# Reading the interface of a RuvC minibinder

The starting design is a 66-residue minibinder that rests two helices against the crossover junction endodeoxyribonuclease RuvC from the Parcubacteria group. All structures and binding outcomes here come from computed models, not from measurements.

Target: MIILGIDPGSSRIGYGVIEKKPGNIRLIKAGVIEIKTKKTSLKYATLASELENLLKKCRPDIAAIEKLYFSKNQKTAMEVAGAIGVIMYVISKSGVPLREYAPQQIKKAITGFGSADKATVAKMSCALLNIKDIPGPDDVSDAVAIAITAAHHNQTLTPPLKST

Starting design: DDDDDDDAQSIMFHQVYRNIVKDRNKDKDFLKLFLKILKRKIERGGSEIRSLYRQVEALLEEVERQ

Predicted complex (target, then binder):
Amino acid sequence: MIILGIDPGSSRIGYGVIEKKPGNIRLIKAGVIEIKTKKTSLKYATLASELENLLKKCRPDIAAIEKLYFSKNQKTAMEVAGAIGVIMYVISKSGVPLREYAPQQIKKAITGFGSADKATVAKMSCALLNIKDIPGPDDVSDAVAIAITAAHHNQTLTPPLKST
Amino acid sequence: DDDDDDDAQSIMFHQVYRNIVKDRNKDKDFLKLFLKILKRKIERGGSEIRSLYRQVEALLEEVERQ
């Protein structure tokens, strides 16, 4: 089973792709989607295209995304919400089931407690995947943790969007 | 359901242990962190991982003798 985890951001989206087998989870691919254009009208189209390419290459059975938590930075929060909308649309249209997790759910799933710091979550994620470090920025580590959380859950999937 | 989450989490913790055992250069600080995680799970009723806790504890003791 292939799981795609996504950590949404306004101009940088972290992703992690893991494979789950009975008693074994391994990292397949991880990285970032960077939106280099400053033109808002092109930003979401570029994100959608890059995500479509990622879905085509990794063919996940499940996708997972972190629920948005707002900060005092309203501009950043609105830009992230826009990116999440695009991500959810593209994944649903592709026929891939999508799961959403709160930050506390991710922490609890990996460490056993929802108040764990991100360093602890990252260390447990690396240990589980049998790797020393997750390369790249913290967005990548966060996305991998989201993927592991979805692999851990045995839930009924949200039906994907069907074309009409 | 919490029970289904506990079973999947127990499988995950056993995989972490298997990976640690295979690693020639065992991280003492991570073993201490992992013991805290396992202890909290046991205190919340995760009796199935008590044997794992003892195995990790013995491994930490071995690493500390070096």

The binder's first helix runs along target I110, M124, A127, L128 and H152, with Q9 and N19 hydrogen-bonding to the target backbone. Its second helix covers target T111, F113, T120, K123 and M124. Each design is compared with the working design, the best so far, which begins as this sequence. Mutations always refer to the binder.

## 1. A8N/R40F

A8 touches target H152, and R40 lies against target F113. Is A8N/R40F predicted to give a better binder?

No, a worse one. N8 hydrogen-bonds to the backbone of target H152 and F40 keeps the F113 contact, but binder Q9, R18 and R44 each lose a backbone hydrogen bond. Those losses may outweigh the gain.

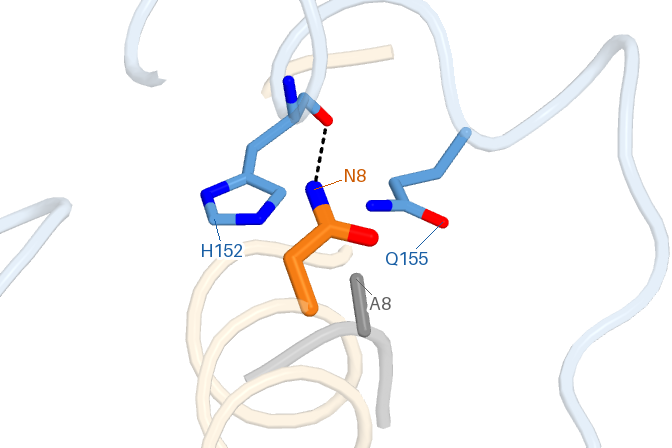
A8N beside target H152 and Q155, with the old side chain gray, the new one orange and target residues blue. Each close-up shows one of several predicted models, with close polar atoms joined by dashes; the text counts only contacts that most of the models share.

## 2. M12I/N19Y

M12 nestles against target I110 and L128, while N19 hydrogen-bonds to the backbone of target A127 and L128. Is modelled binding tighter or looser after M12I/N19Y?

Much looser, with no reliable placement of the binder. Branched isoleucine may fit poorly where flexible methionine sits, or tyrosine may be unable to replace the small amide.

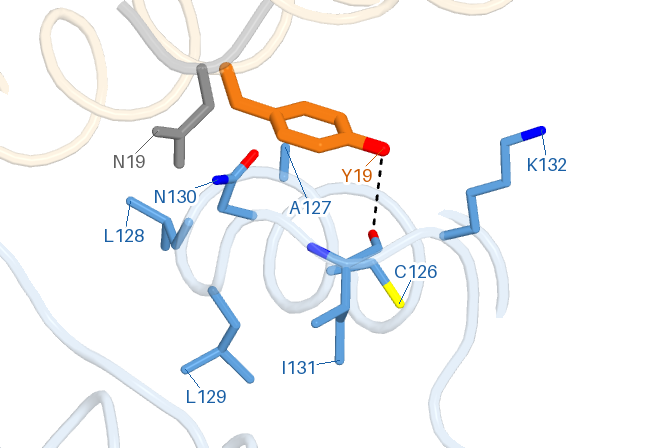
N19Y near target A127, L128 and N130.

## 3. F13L/I37F

F13 and I37 both touch target M124, and I37 also meets target T111. Does F13L/I37F hurt predicted binding?

Yes, badly, and the model finds no convincing complex. Both positions stay hydrophobic, so shape is the likely problem, whether from shrinking one side chain or enlarging the other.

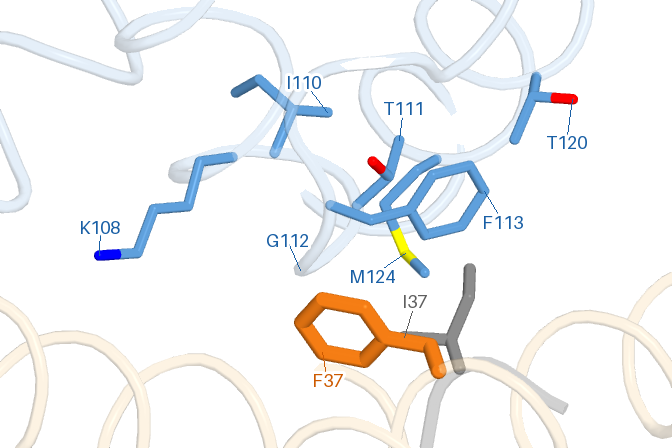
I37F among target T111, F113, T120 and M124.

## 4. N19D/F34D

N19 bonds to the target backbone at A127 and L128, and F34 leans on target M124. How is N19D/F34D expected to compare with the working design?

It probably underperforms by a wide margin, and its position is uncertain. Aspartate cannot donate hydrogen bonds as asparagine does, and at position 34 it puts a charge beside a nonpolar surface. Either could be costly.

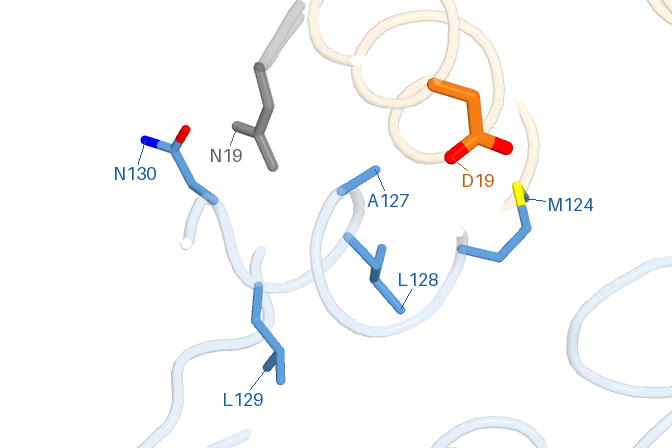
N19D, overlaid on the earlier pose, near target A127, L128 and N130.

## 5. D23E/I37D

D23, in the binder's loop, forms a salt bridge with target K132, while I37 contacts target T111 and M124. Does D23E/I37D favour or disfavour the modelled complex?

It strongly disfavours it, leaving no dependable binding arrangement. D23E preserves the charge, so the likelier cause is the cost of burying aspartate at position 37.

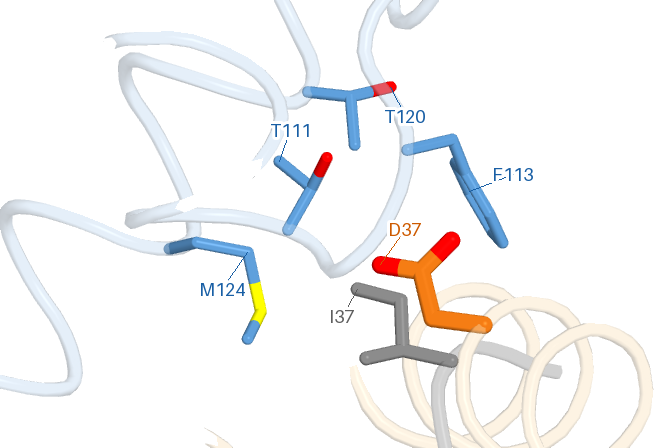
I37D with target T111, F113, T120 and M124.

## 6. N19T/R40M

N19 hydrogen-bonds to the backbone of target A127 and L128, and R40 rests on target F113. What does N19T/R40M do to predicted affinity?

It reduces it sharply. T19 keeps the bond to A127 but not to L128, and M40 still meets F113. Binder A8 and Q9 also lose interactions with target H152, suggesting a less secure first helix despite a new salt bridge from binder D1 to target K108.

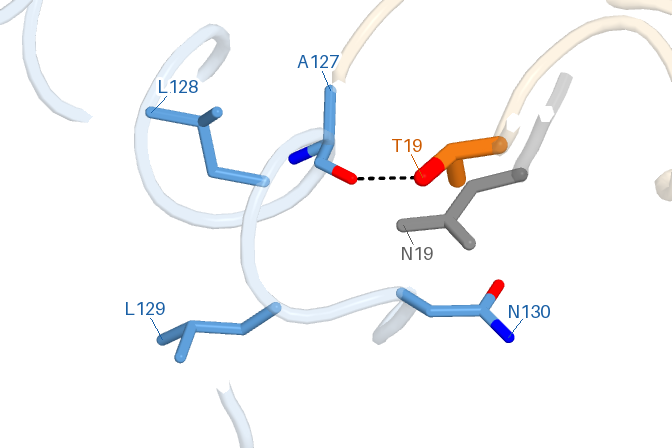
N19T beside target A127, L128 and N130.

## 7. Q15L/V16Y

Q15 and V16 both contact target L128, and V16 also touches target A127. Should Q15L/V16Y make a better binder in the model?

No, a far worse one that never settles convincingly on the target. Tyrosine may be too large for valine's space, although this pair cannot separate the two mutations.

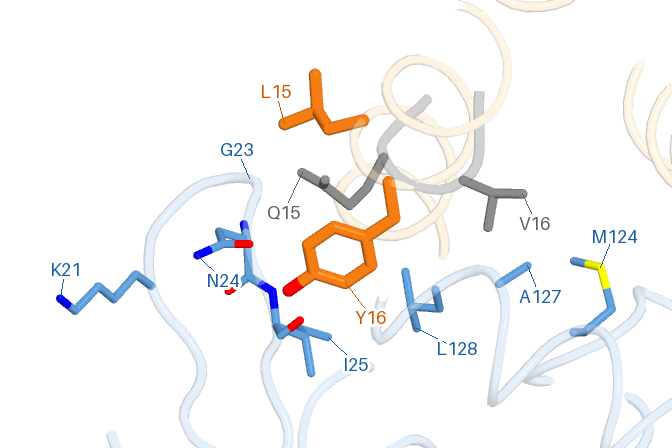
Q15L/V16Y, overlaid on the earlier pose, near target G23, N24, A127 and L128.

## 8. I20V/I37L

I20 has no lasting target contact, while I37 sits against target T111 and M124. Does I20V/I37L predict tighter or looser binding?

Tighter, and this becomes the working design, carrying both mutations forward. L37 reaches target F113, T120 and M124, while V20 stays clear of the target. Binder M12 gains target T111 and binder K41 gains F113, though A8 and Q9 give up some interactions. Leucine's shape plausibly suits this pocket, but an indirect effect of V20 remains possible.

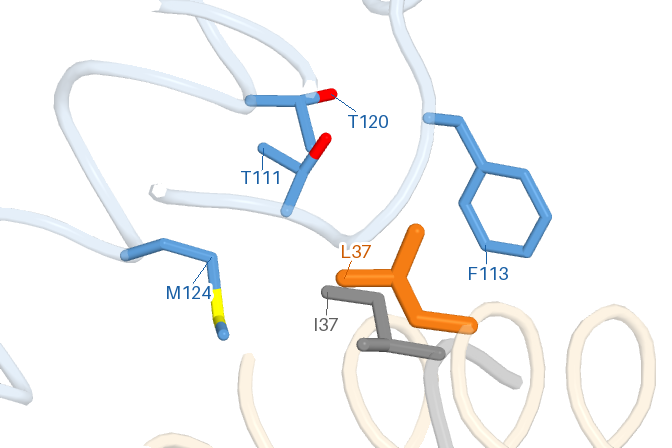
I37L among target T111, F113, T120 and M124.

## 9. A8K/Q15L

A8 now has no steady contact, and Q15 only grazes target G23, N24, L128 and H152. Is A8K/Q15L expected to hurt binding?

No, it is essentially neutral, and neither mutation is kept. K8 touches target H153 and L15 meets target L128. Both positions appear tolerant, which points to V16Y as the main trouble in design 7.

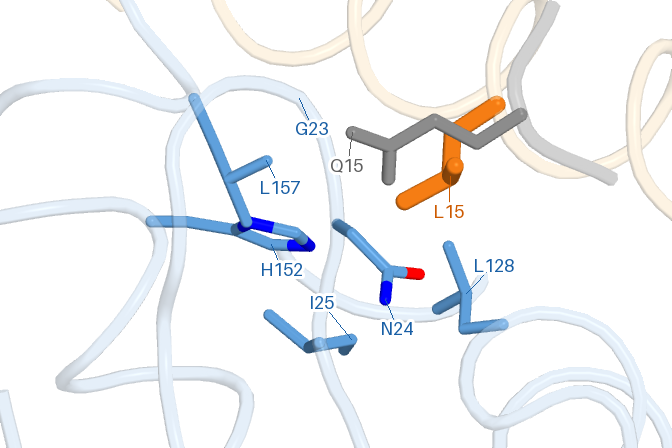
Q15L near target G23, N24, L128 and H152.

## 10. M12Q/F34D

M12 contacts target I110, T111, L128 and H152, and F34 touches target M124. How does M12Q/F34D compare with the working design in predicted binding?

It probably falls far short, and no trustworthy complex emerges. Both mutations replace hydrophobic side chains with polar ones, which likely prefer water to this surface.

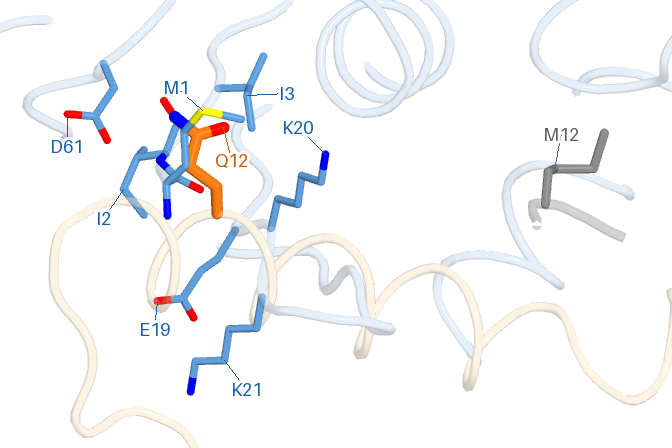
M12Q, overlaid on the earlier pose, with target M1, I2, I3 and K21.

## 11. D2E/F13S

D2 forms a salt bridge with target K108, and F13 covers target M124. Is complex formation predicted to be favoured or disfavoured by D2E/F13S?

Heavily disfavoured, with the binder's placement unresolved. Glutamate retains the negative charge, so the lost aromatic ring is the more plausible cause.

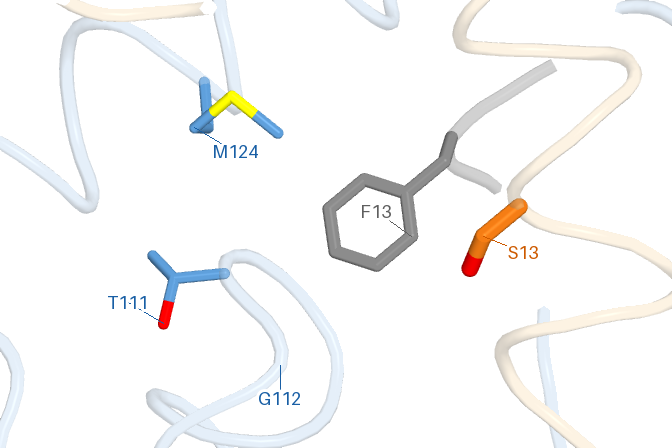
F13S, overlaid on the earlier pose, near target T111, G112 and M124.

## 12. L37Q/K41I

L37 fits among target F113, T120 and M124, and K41 lies along F113. What happens to computed affinity with L37Q/K41I?

It drops steeply. I41 still contacts F113, but Q37 only brushes the pocket, and binder M12 and V16 lose target T111 and A127, respectively. A polar amide seems a poor substitute for leucine here.

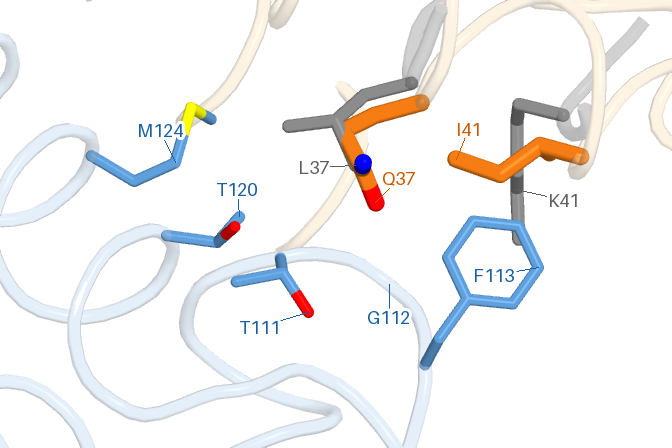
L37Q/K41I beside target T111, F113, T120 and M124.

## 13. F13S/L33Y

F13 meets target M124, and L33 rests against target T120 and K123. Would F13S/L33Y be expected to bind better?

No, far worse, and the model cannot place it with confidence. F13S also appears in design 11 with a similar result, casting suspicion on serine and leaving the effect of Y33 unknown.

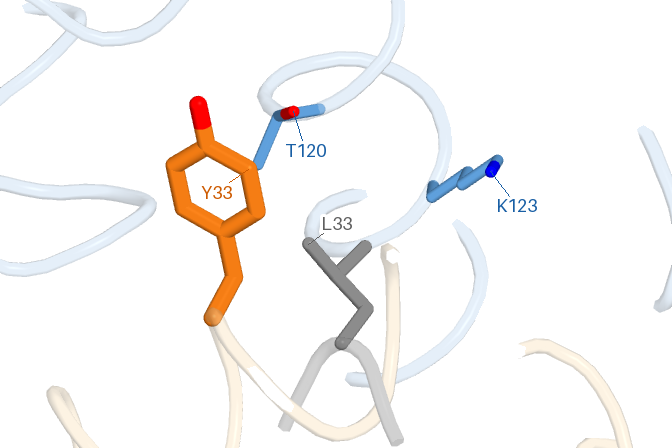
L33Y next to target T120 and K123.

## 14. V16Q/F34Y

V16 touches target A127 and L128, and F34 contacts target M124. Is binding computed to be tighter or looser after V16Q/F34Y?

Much looser. The binder shifts, with Q16 hydrogen-bonding to target H152 and the A109 backbone, and Y34 scarcely reaching M124. Binder M12 loses target I110 and T111. The new hydrogen bonds apparently cannot make up for the disturbed hydrophobic fit.

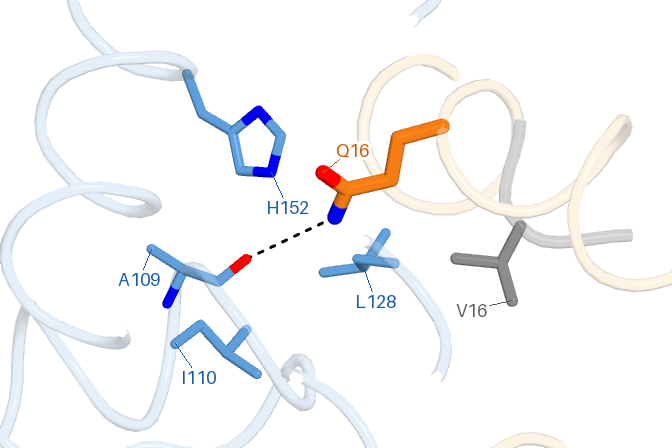
V16Q, with the old binder overlaid on the new pose, near target A109, I110, L128 and H152.

## 15. Q9N/L37Q

Q9 lies against target G112, and L37 contacts target F113, T120 and M124. Does Q9N/L37Q harm modelled binding?

Yes, binding is predicted to suffer. Both new side chains make only glancing contact. The decline is smaller than in design 12, which shares L37Q, so the accompanying mutation probably matters too.

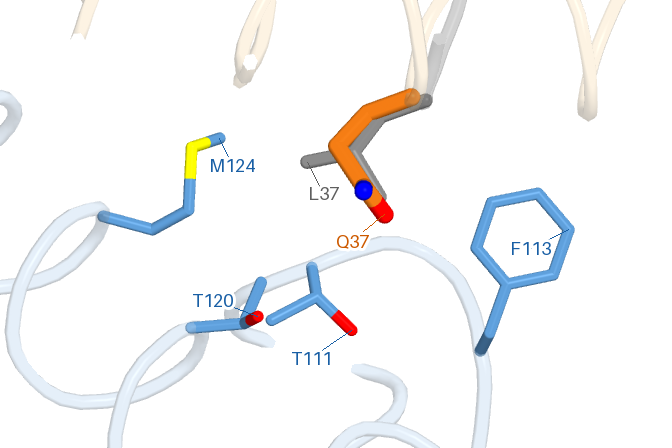
L37Q among target T111, F113, T120 and M124.

## 16. A8S/M12L

A8 lacks a steady partner, while M12 spans target I110, T111, L128 and H152. How should A8S/M12L fare against the working design in the model?

It probably matches it, and is not carried forward. S8 hydrogen-bonds to the backbone of target H152, and L12 retains I110 and L128. Leucine may preserve the essential packing because it is nonpolar and, unlike isoleucine, unbranched next to the backbone.

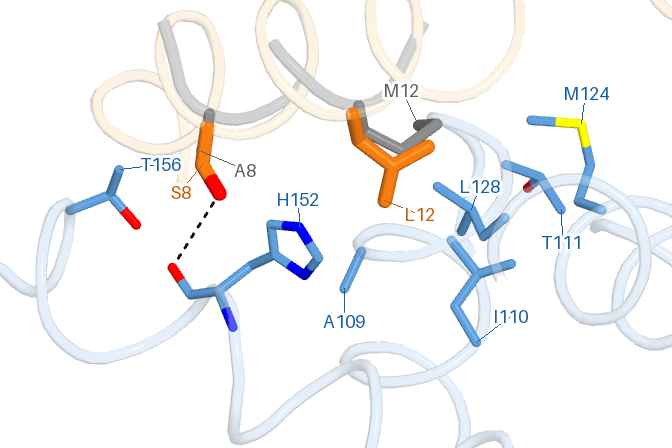
A8S/M12L near target I110, M124, L128 and H152.

## 17. R40H/K41P

R40 and K41 both rest against target F113. Does the model favour or disfavour the complex after R40H/K41P?

It disfavours it. H40 keeps the contact, but P41 and binder R44 no longer hold F113. Proline lacks the backbone hydrogen a helix needs, so it may distort this stretch.

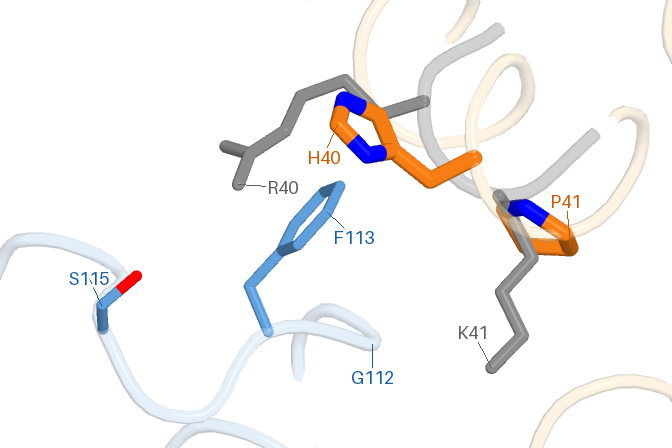
R40H/K41P beside target G112, F113 and S115.

## 18. Q9I/R44E

Q9 touches target G112, and R44 touches target F113. What is Q9I/R44E predicted to do to affinity?

It raises it, and both mutations join the working design. I9 contacts target K108 as well as G112, while E44 keeps F113. Binder M12 gains target M124, and binder Q15 and K41 bond to the backbone of target G23 and G112, respectively, though D2 loses its salt bridge.

Isoleucine may suit the nonpolar stem of K108, and glutamate removes a positive charge that lies near that lysine in the starting design. Neither mutation is tested alone.

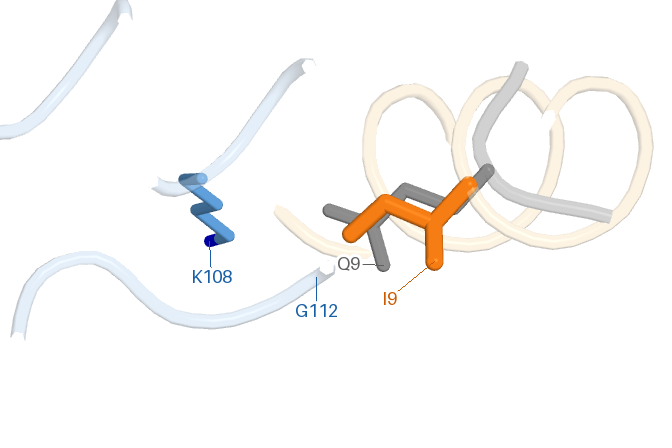
Q9I against target K108 and G112.

## 19. F13Y/E44T

F13 now contacts target T111 and M124, and E44 rests on target F113. Does F13Y/E44T promise a better predicted binder?

No, an equivalent one, so the working design stands. Y13 preserves the ring's contacts and adds a hydrogen bond to the T111 backbone, while T44 only skims F113. Both changes may be minor, or a gain may offset a loss.

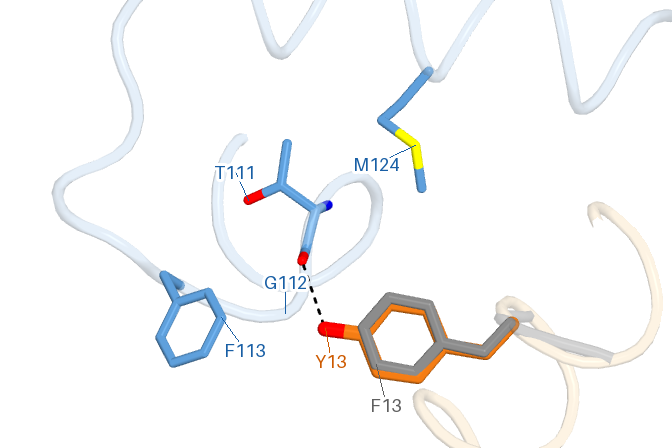
F13Y near target T111, G112, F113 and M124.

## What this target wants from a binder

The best design carries Q9I/I20V/I37L/R44E. It is predicted to bind better than the start, with a confidently modelled interface.

Final design: DDDDDDDAISIMFHQVYRNVVKDRNKDKDFLKLFLKLLKRKIEEGGSEIRSLYRQVEALLEEVERQ

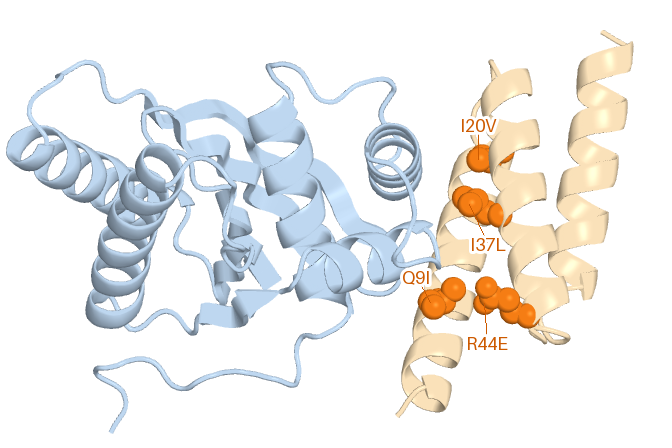
The final complex, with the target pale blue, the binder pale orange and the side chains that differ from the start as orange spheres.

The predictions favour a closely fitted hydrophobic core around target M124 and L128. On the binder, that means methionine or leucine at 12, an aromatic ring at 13, compact valine at 16 and leucine at 37, supported by F30, L33 and the original F34. Because mutations come in pairs, these preferences are inferences.

Around that core, the models favour N19 for bonding to the backbone of target A127 and L128, R40 and K41 against target F113, and I9 together with E44. Binder positions 8 and 15 appear more forgiving.

The predictions argue against charged or strongly polar side chains at binder positions 12, 16, 34 and 37, against shrinking 13 or enlarging 16, and against proline at 41. Added hydrogen bonds seem to offer little when the nonpolar fit is lost.